# Nanobody substitutions against a bacterial response regulator receiver domain

The target is a bacterial response regulator receiver domain-containing protein.

Target sequence: MSLYRTILLVDDDKEDQEIFRDAIEEVDTSVHCLCANNGEEALVLLSNDITAQPDLLFIDLNMPRLNGKQVLQEIKKQPHLDGIPVIMYSTFFGEADIAEITAAGAVHHMIKPTKFADLCESLERILATRW

Starting nanobody, numbered sequentially along the chain: EVQLQASGGGLVQPGGSLRLSCAASGIIISLVPMSWYRQAPGKQREVVATILSDGRTLYQDSVEGRFTISRDMAKNTVYLQMNSLKPEDTAVYFCNALEIRGGLESYWGQGTQVTVSS

Backbone model:
């Protein structure tokens, strides 16, 4: 049985969304994977019940307008959302970025793998972890 | 001050149509997500449709294909076109604006009653 039922990925890159969705399906078909194209859409999905409430979040650090750090900060300000574990998911993390996202309450950060098998292996470990 | 004025409700037979309007002031509807919610007697308020600031729309499964959310930016007004109405659509309908900058503040209009009955 999966520790998580519904995952939300926030990422403006449609190809990365598809790769991530495919990897979740490869790892555990019982996990429902939602994608939001930007921070506004993510905050709307988290703020109402139009879909099932996510219990694990992956947020791309670099997005236009409302970047991943800002989305993380807004989520953690809300008492009903601050209990949802957030994993930052990016092609690159600077030293200051890691300090800032950790201080803002992210439970983990990972670099986007370049190989599908590595992504699946990482997601398998993440989904087996109680964050 | 933000004000949302919902109107257009009424009594309609099953299969009928209604169009709800939400006139906004104090907020620019193209800059924030706008949503329609409904609350049936004895039930919790639920979202039925959302239009994002970029114009993309999201719908509750039970209304998708029957309801259309839209906006007129010149009138600063959001609409909900409701077609093929069913008795289970009977509810008070509310419009909502979600201000994302500055901490996810919700603004609510007064409700408008929709009744679907033969």
């Amino acid at each position: 049985m999966s520790l998580y039922r519904t995952i939300l990925l926030v990422d403006d890159d449609k190809e990365d969304q598809e790769i991530f969705r495919d990897a979740i399906e490869e790892v555990d078909t019982s996990v429902h994977c939602l994608c939001a194209n930007n921070g506004e859409e993510a905050l709307v999905l988290l703020s109402n019940d139009i879909t099932a409430q996510p219990d694990l979040l992956f947020i791309d650090l670099n997005m236009p307008r409302l970047n991943g750090k800002q989305v993380l900060q807004e989520i953690k300000k809300q008492p009903h959302l601050d209990g949802i574990p957030v994993i930052m998911y990016s092609t690159f993390f600077g030293e200051a970025d890691i300090a800032e996202i950790t201080a803002a309450g992210a439970v983990h950060h990972m670099i986007k793998p370049t190989k599908f098998a590595d992504l699946c292996e990482s997601l398998e470990r993440i989904l087996a972890t109680r964050w | 001050e933000v004000q949302l004025q919902a109107s257009g409700g009424g009594l309609v037979q099953p299969g009928g149509s209604l169009r709800l309007s939400c006139a906004a002031s104090g907020i620019i509807i193209s800059l924030v997500p706008m949503s329609w919610y409904r609350q049936a007697p004895g039930k919790q308020r639920e979202v039925v449709a959302t239009i994002l600031s970029d114009g993309r729309t999201l719908y509750q499964d039970s209304v998708e294909g029957r309801f259309t959310i839209s906006r007129d930016m010149a009138k600063n007004t959001v609409y909900l076109q409701m077609n093929s109405l069913k008795p289970e659509d009977t509810a008070v309908y509310f419009c909502n604006a979600l201000e994302i900058r500055g901490g996810l503040e919700s603004y609510w209009g007064q409700g408008t009653q929709v009744t679907v009955s033969s």

Nothing here is measured: all structures and effects on binding are model predictions.

## S53H+L58Q+L104R

Problem: How do these CDR2 and CDR3 substitutions affect the starting design?

Solution: They are predicted to be strongly deleterious. In the baseline, S53 hydrogen-bonds to target E40, while L58 rests on target I50 and L104 on target L43 and Q78. The variant has no reliable placement, possibly because histidine crowds E40 and polar groups replace the leucines.

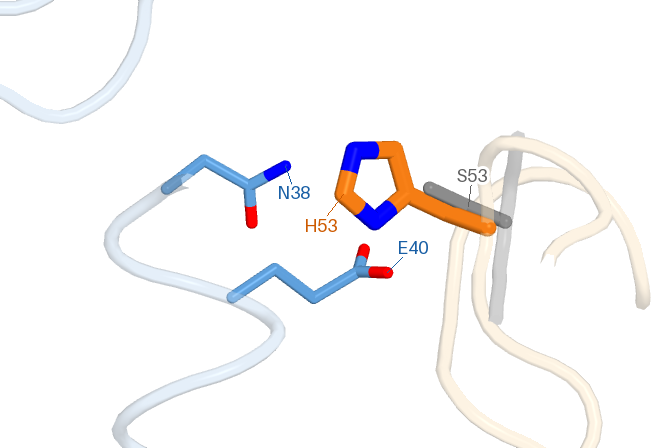
S53H overlaid on the baseline pose near target N38 and E40, with old side chains gray, new ones orange and target residues blue. Here and below, any dashes link polar atoms that lie close in one sampled model; some don't hold up in repeat predictions, and the text doesn't count them.

## R56S+Y59S+I100L+R101L

Problem: What follows from serines in CDR2 and leucines in CDR3?

Solution: The variant ranks higher and becomes the baseline. L101 lies against target L66 and E74, where arginine made no lasting contact. L100 adds target L43, and the G103 backbone bonds to target E74. These gains plausibly outweigh losing R56's salt bridge to target E41. Position 59 still only grazes target I50.

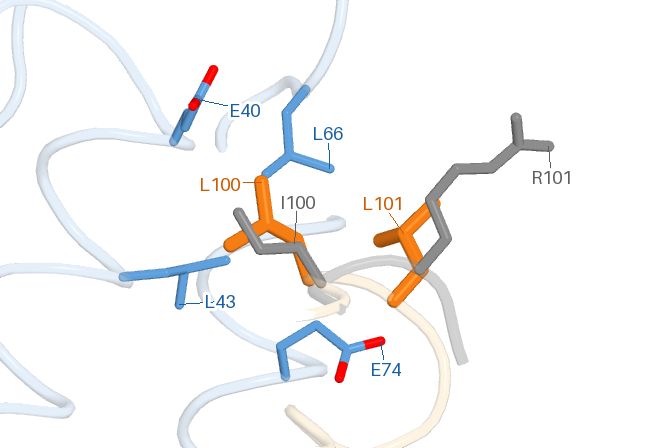
I100L and R101L with target E40, L43, L66 and E74.

## L31N+L98M+E105P

Problem: Does changing CDR1 and CDR3 together help or hurt?

Solution: It is expected to help, and all three substitutions carry forward. Leucine 98 meets only target V44, whereas flexible methionine also reaches L43 and S47 on that helix, although binder L100 loses L43. Positions 31 and 105 stay off the interface, so any contribution from them is probably indirect.

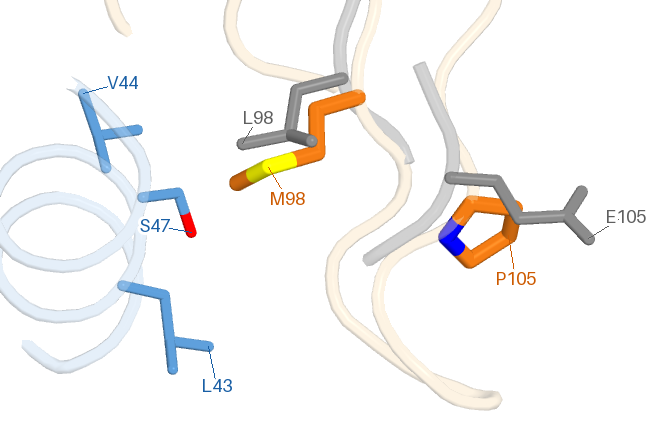
L98M and E105P with target L43, V44 and S47.

## L58M+L101Y

Problem: How do replacements for these CDR2 and CDR3 leucines fare?

Solution: They are predicted to be harmful, so the baseline stays. M58 spreads from target L45 onto E41, V44 and I50, but Y101 keeps target L66 while losing E74. The aromatic ring may fit less well than leucine, despite the broader contact at 58.

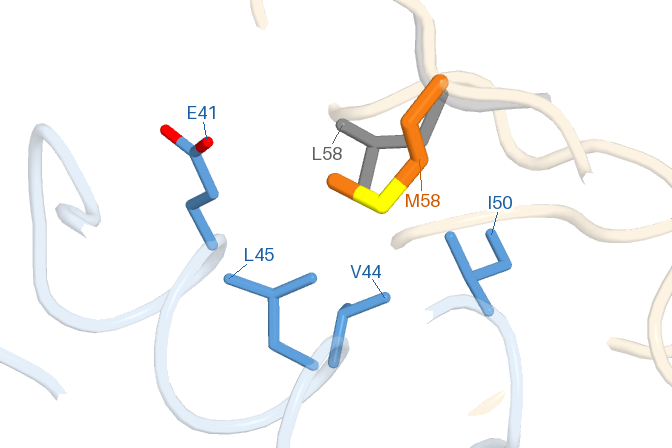
L58M with target E41, V44, L45 and I50.

## S53T+S59Y+M98L+L104G

Problem: What happens when two CDR2 serines grow and two CDR3 residues change?

Solution: The variant ranks far lower and is dropped. T53 keeps its bonds to target E40 but loses serine's bond to target R65. L98 merely brushes target S47, and G104 gives up target L43, E74 and Q78, so thinner hydrophobic coverage is a likely cost. Y59 adds no new contact.

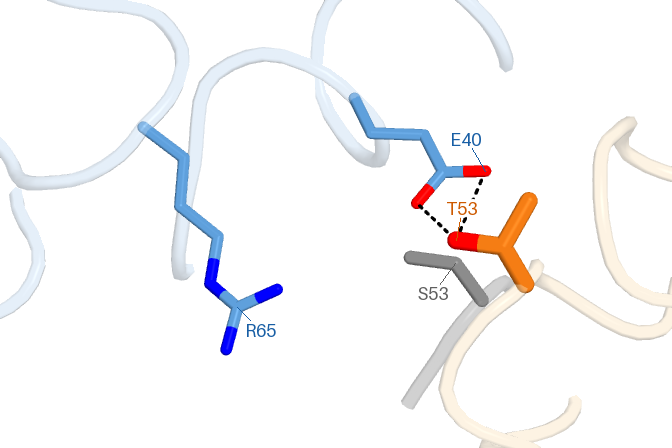
S53T with target E40 and R65.

## S53I+L100G

Problem: What does isoleucine in CDR2 do alongside glycine in CDR3?

Solution: The pair is expected to hurt badly and is discarded. Lacking a hydroxyl, I53 leaves target E40 and R65 for E41, while G100 only skims E40. The binder shifts, and its new salt bridge from D54 to target K14 evidently does not compensate.

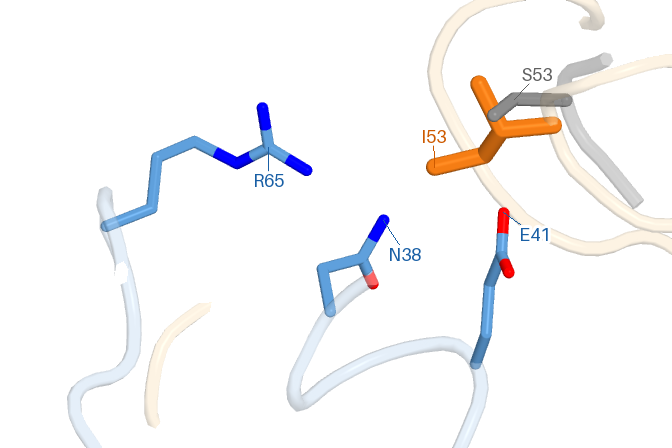
S53I with target N38, E41 and R65, the old binder overlaid on the new pose.

## S53R+S59E+L101R

Problem: How do charges in CDR2 and CDR3 compare with the baseline?

Solution: They rank much lower, and the binder cannot be placed with certainty. R53 might complement target E40, but it also brings bulk and like charge toward target R65. R101 removes the leucine covering target L66. The baseline stands.

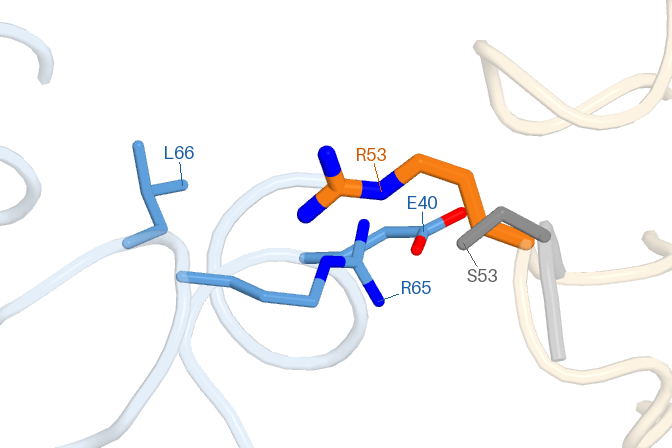
S53R overlaid on the baseline pose near target E40, R65 and L66.

## L52F+S53T+L58W+L101I

Problem: What is the effect of CDR2 aromatics combined with branched residues at 53 and 101?

Solution: It is predicted to be very harmful, with no dependable docking, and nothing is kept. Baseline L52 fits against target E40, E41 and V44, and L58 against target L45. Rings may be too bulky there, though the other substitutions could also contribute.

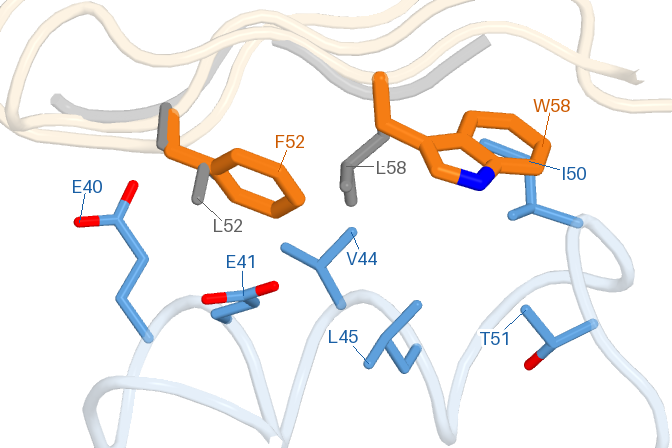
L52F and L58W overlaid on the baseline pose near target E40, E41, V44, L45, I50 and T51.

## P33H+S53R+D54T

Problem: How does this CDR1 and CDR2 variant fare?

Solution: It ranks far below the baseline and is set aside, its binding mode unresolved. Compact P33 and S53 both adjoin target E40, so enlarging them probably causes crowding. D54 has only a glancing contact with target N38 to lose.

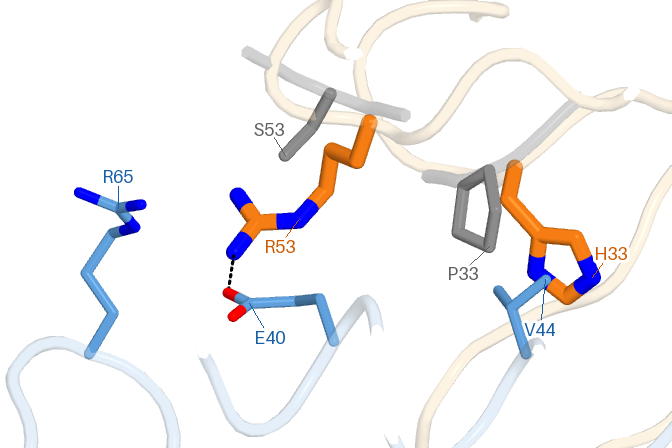
S53R and P33H with target E40, V44 and R65.

## V32I+S53G+L101F+G103S

Problem: What comes of substitutions across all three CDRs?

Solution: They are predicted to be strongly deleterious and are not retained. G53 keeps its backbone bond to target E40 but loses the hydroxyl's bonds. F101, like tyrosine earlier, loses target E74. S103 lacks glycine's backbone bonds to target E74 and Q78, suggesting that this turn needs glycine's flexibility. Position 32 remains peripheral.

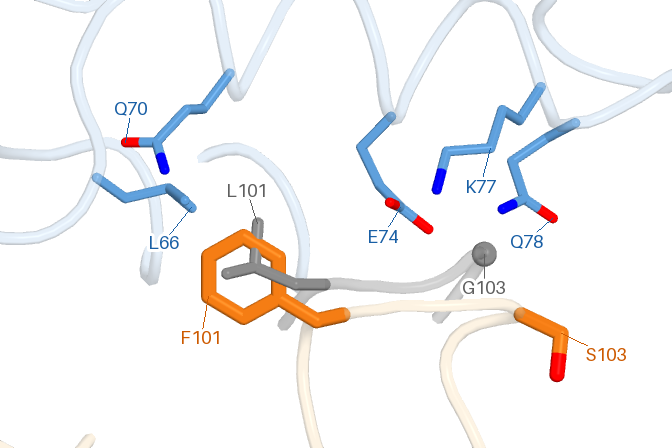
L101F and G103S with target L66, Q70, E74, K77 and Q78.

## I28T+S106Q

Problem: What do threonine in CDR1 and glutamine in CDR3 change?

Solution: They are predicted to be beneficial, giving a new baseline. Position 28 stays clear of the target, Q106 just reaches target S47, and binder E46 now approaches the like-charged target D49. These contacts do not explain the gain.

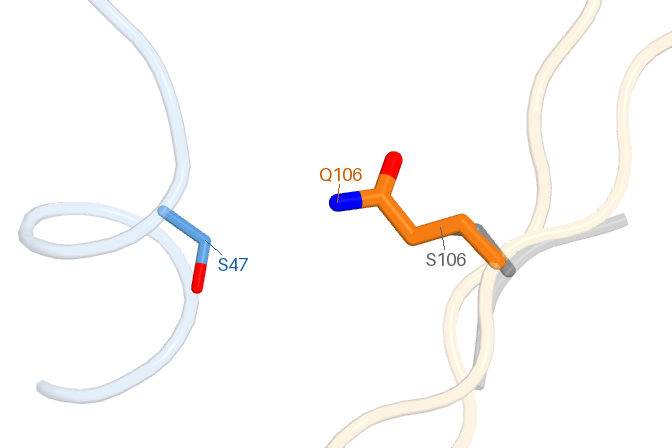
S106Q with target S47.

## I29V+M98L+L100I+L104M

Problem: Do conservative hydrophobic swaps in CDR1 and CDR3 matter?

Solution: Together they are expected to hurt, so the baseline holds. L98 retains only target V44, M104 loses target E74, and the G102 backbone bond to E74 disappears. I100 gains target L43, apparently too little in return. V29 sits outside the interface.

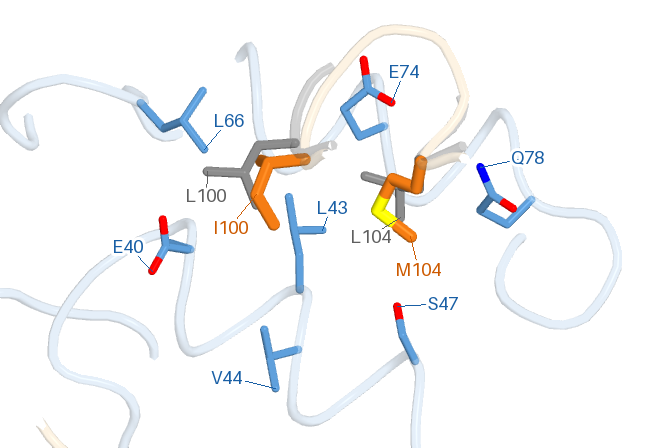
L104M and L100I with target E40, L43, V44, S47, L66, E74 and Q78.

## T28I+S56T+M98L+L101D

Problem: How does a variant with two reversions, a CDR2 threonine and a CDR3 aspartate rank?

Solution: Far lower, with no trustworthy pose, so it is dropped. D101 would put negative charge beside hydrophobic target L66 and acidic E74, a plausible cause. M98L also removes the methionine that spans target L43, V44 and S47.

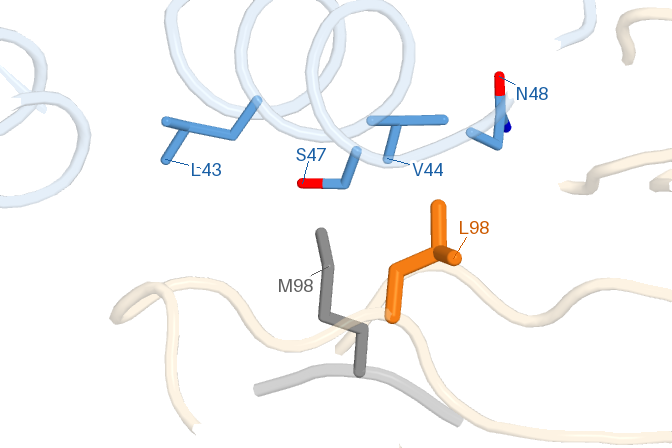
M98L overlaid on the baseline pose near target L43, V44, S47 and N48.

## P33Y+L52I+S59W+L104R

Problem: What results from new aromatics, a leucine isomer and a CDR3 arginine?

Solution: The combination is predicted to be highly harmful and is rejected. The binder's position becomes uncertain. Y33 and I52 reshape the surface that fits target E40 and V44, while R104 introduces charge where leucine covers target L43. Any of these could contribute.

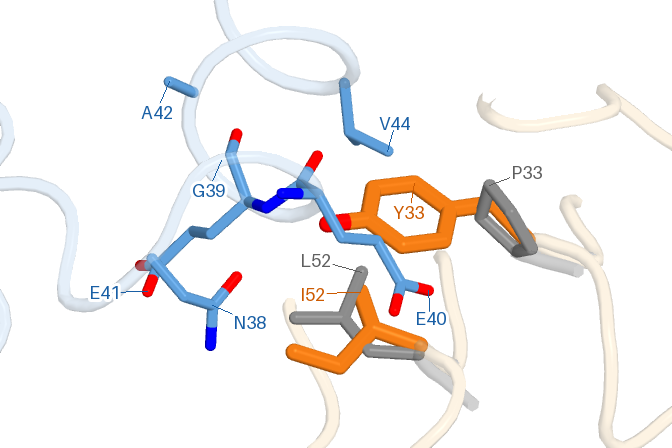
P33Y and L52I overlaid on the baseline pose near target N38, G39, E40, E41, A42 and V44.

## L52V+S53G+L100I

Problem: What if CDR2 side chains shrink and position 100 reverts?

Solution: This is expected to hurt considerably, leaving the baseline in place. Shorter V52 loses target E41 and V44, and G53 loses the side-chain bonds to target E40 and R65. I100 adds target L43 and L66, but binder L101 loses L66. The CDR2 losses seem to dominate.

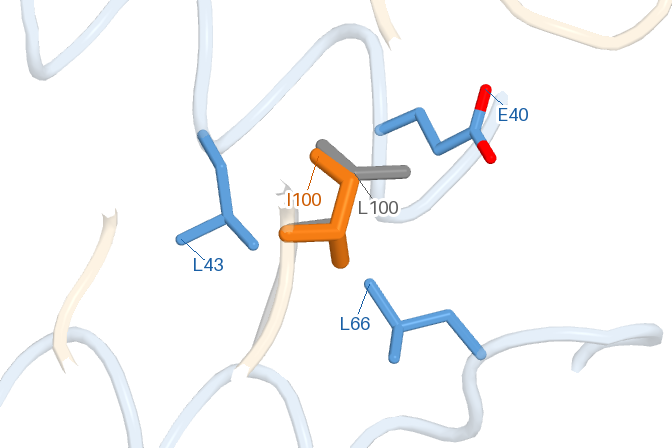
L100I with target E40, L43 and L66.

## P33N+S53K

Problem: How do asparagine in CDR1 and lysine in CDR2 perform?

Solution: They rank much lower and are discarded, with no credible complex. N33 places a polar amide where proline meets target V44. K53, like arginine, may be too long to replace serine between target E40 and R65.

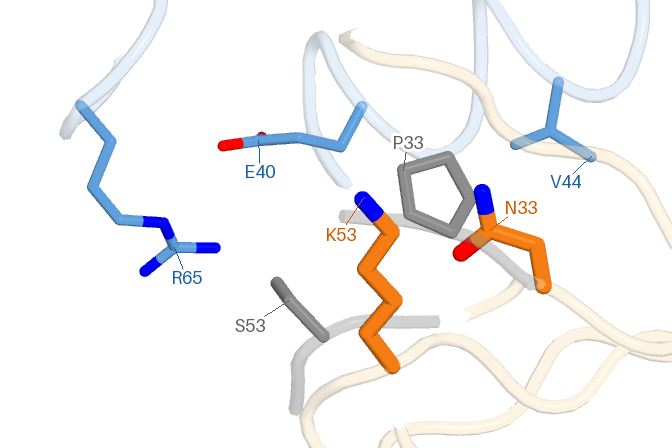
P33N and S53K with target E40, V44 and R65.

## P33Y+L52H+L100R+G103D

Problem: What is the outcome of rings at 33 and 52 with charges in CDR3?

Solution: It is predicted to be severely deleterious, and the docking is unreliable, so nothing carries forward. Y33, H52 and R100 all replace nonpolar residues lying against target E40, while D103 may repel target E74.

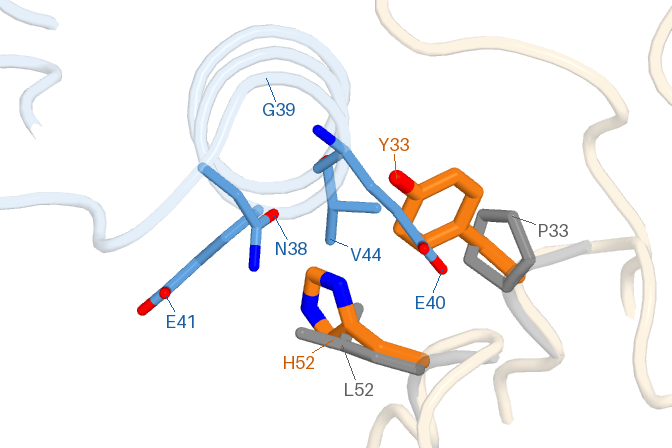
L52H and P33Y overlaid on the baseline pose near target N38, G39, E40, E41 and V44.

## What the target wants

The best design ranks far above the start and has a confidently predicted interface. It carries I28T+L31N+R56S+Y59S+L98M+I100L+R101L+E105P+S106Q.

Final sequence: EVQLQASGGGLVQPGGSLRLSCAASGITISNVPMSWYRQAPGKQREVVATILSDGSTLSQDSVEGRFTISRDMAKNTVYLQMNSLKPEDTAVYFCNAMELLGGLPQYWGQGTQVTVSS

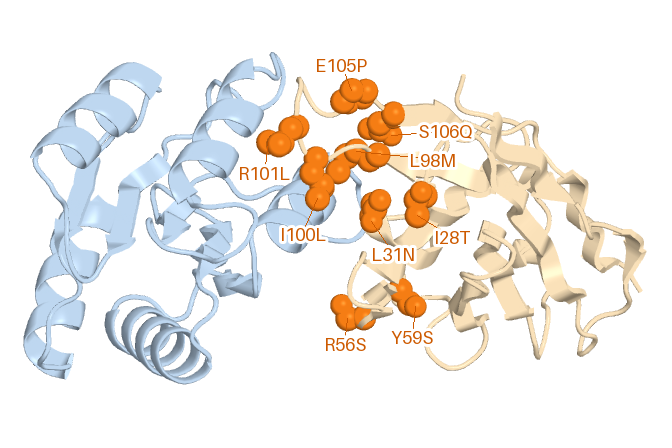
The final complex, with the target pale blue, the binder pale orange and side chains that differ from the start as orange spheres.

Substitutions always come in groups here, so individual preferences are inferences. The predictions favor compact nonpolar residues, P33 and L52, against target E40 and V44, with the small hydroxyl of S53 linking target E40 and R65. Every variant that replaces S53 ranks far lower. Framework V47 adds packing around target N48 to I50.

In CDR3, the predictions favor flexible M98 along target L43, V44 and S47, and leucines at 100, 101 and 104, which cover target E40, L66, L43, E74 and Q78. G102 and G103 supply backbone hydrogen bonds at target E74 and Q78.

They disfavor bulk at 33 and 53, reshaping L52, aromatics or charges at 101, charge or glycine at 100 and 104, and side chains at 103. Although the site is rich in acidic residues, close nonpolar fit and well-placed hydrogen bonds appear to serve it better than added positive charge.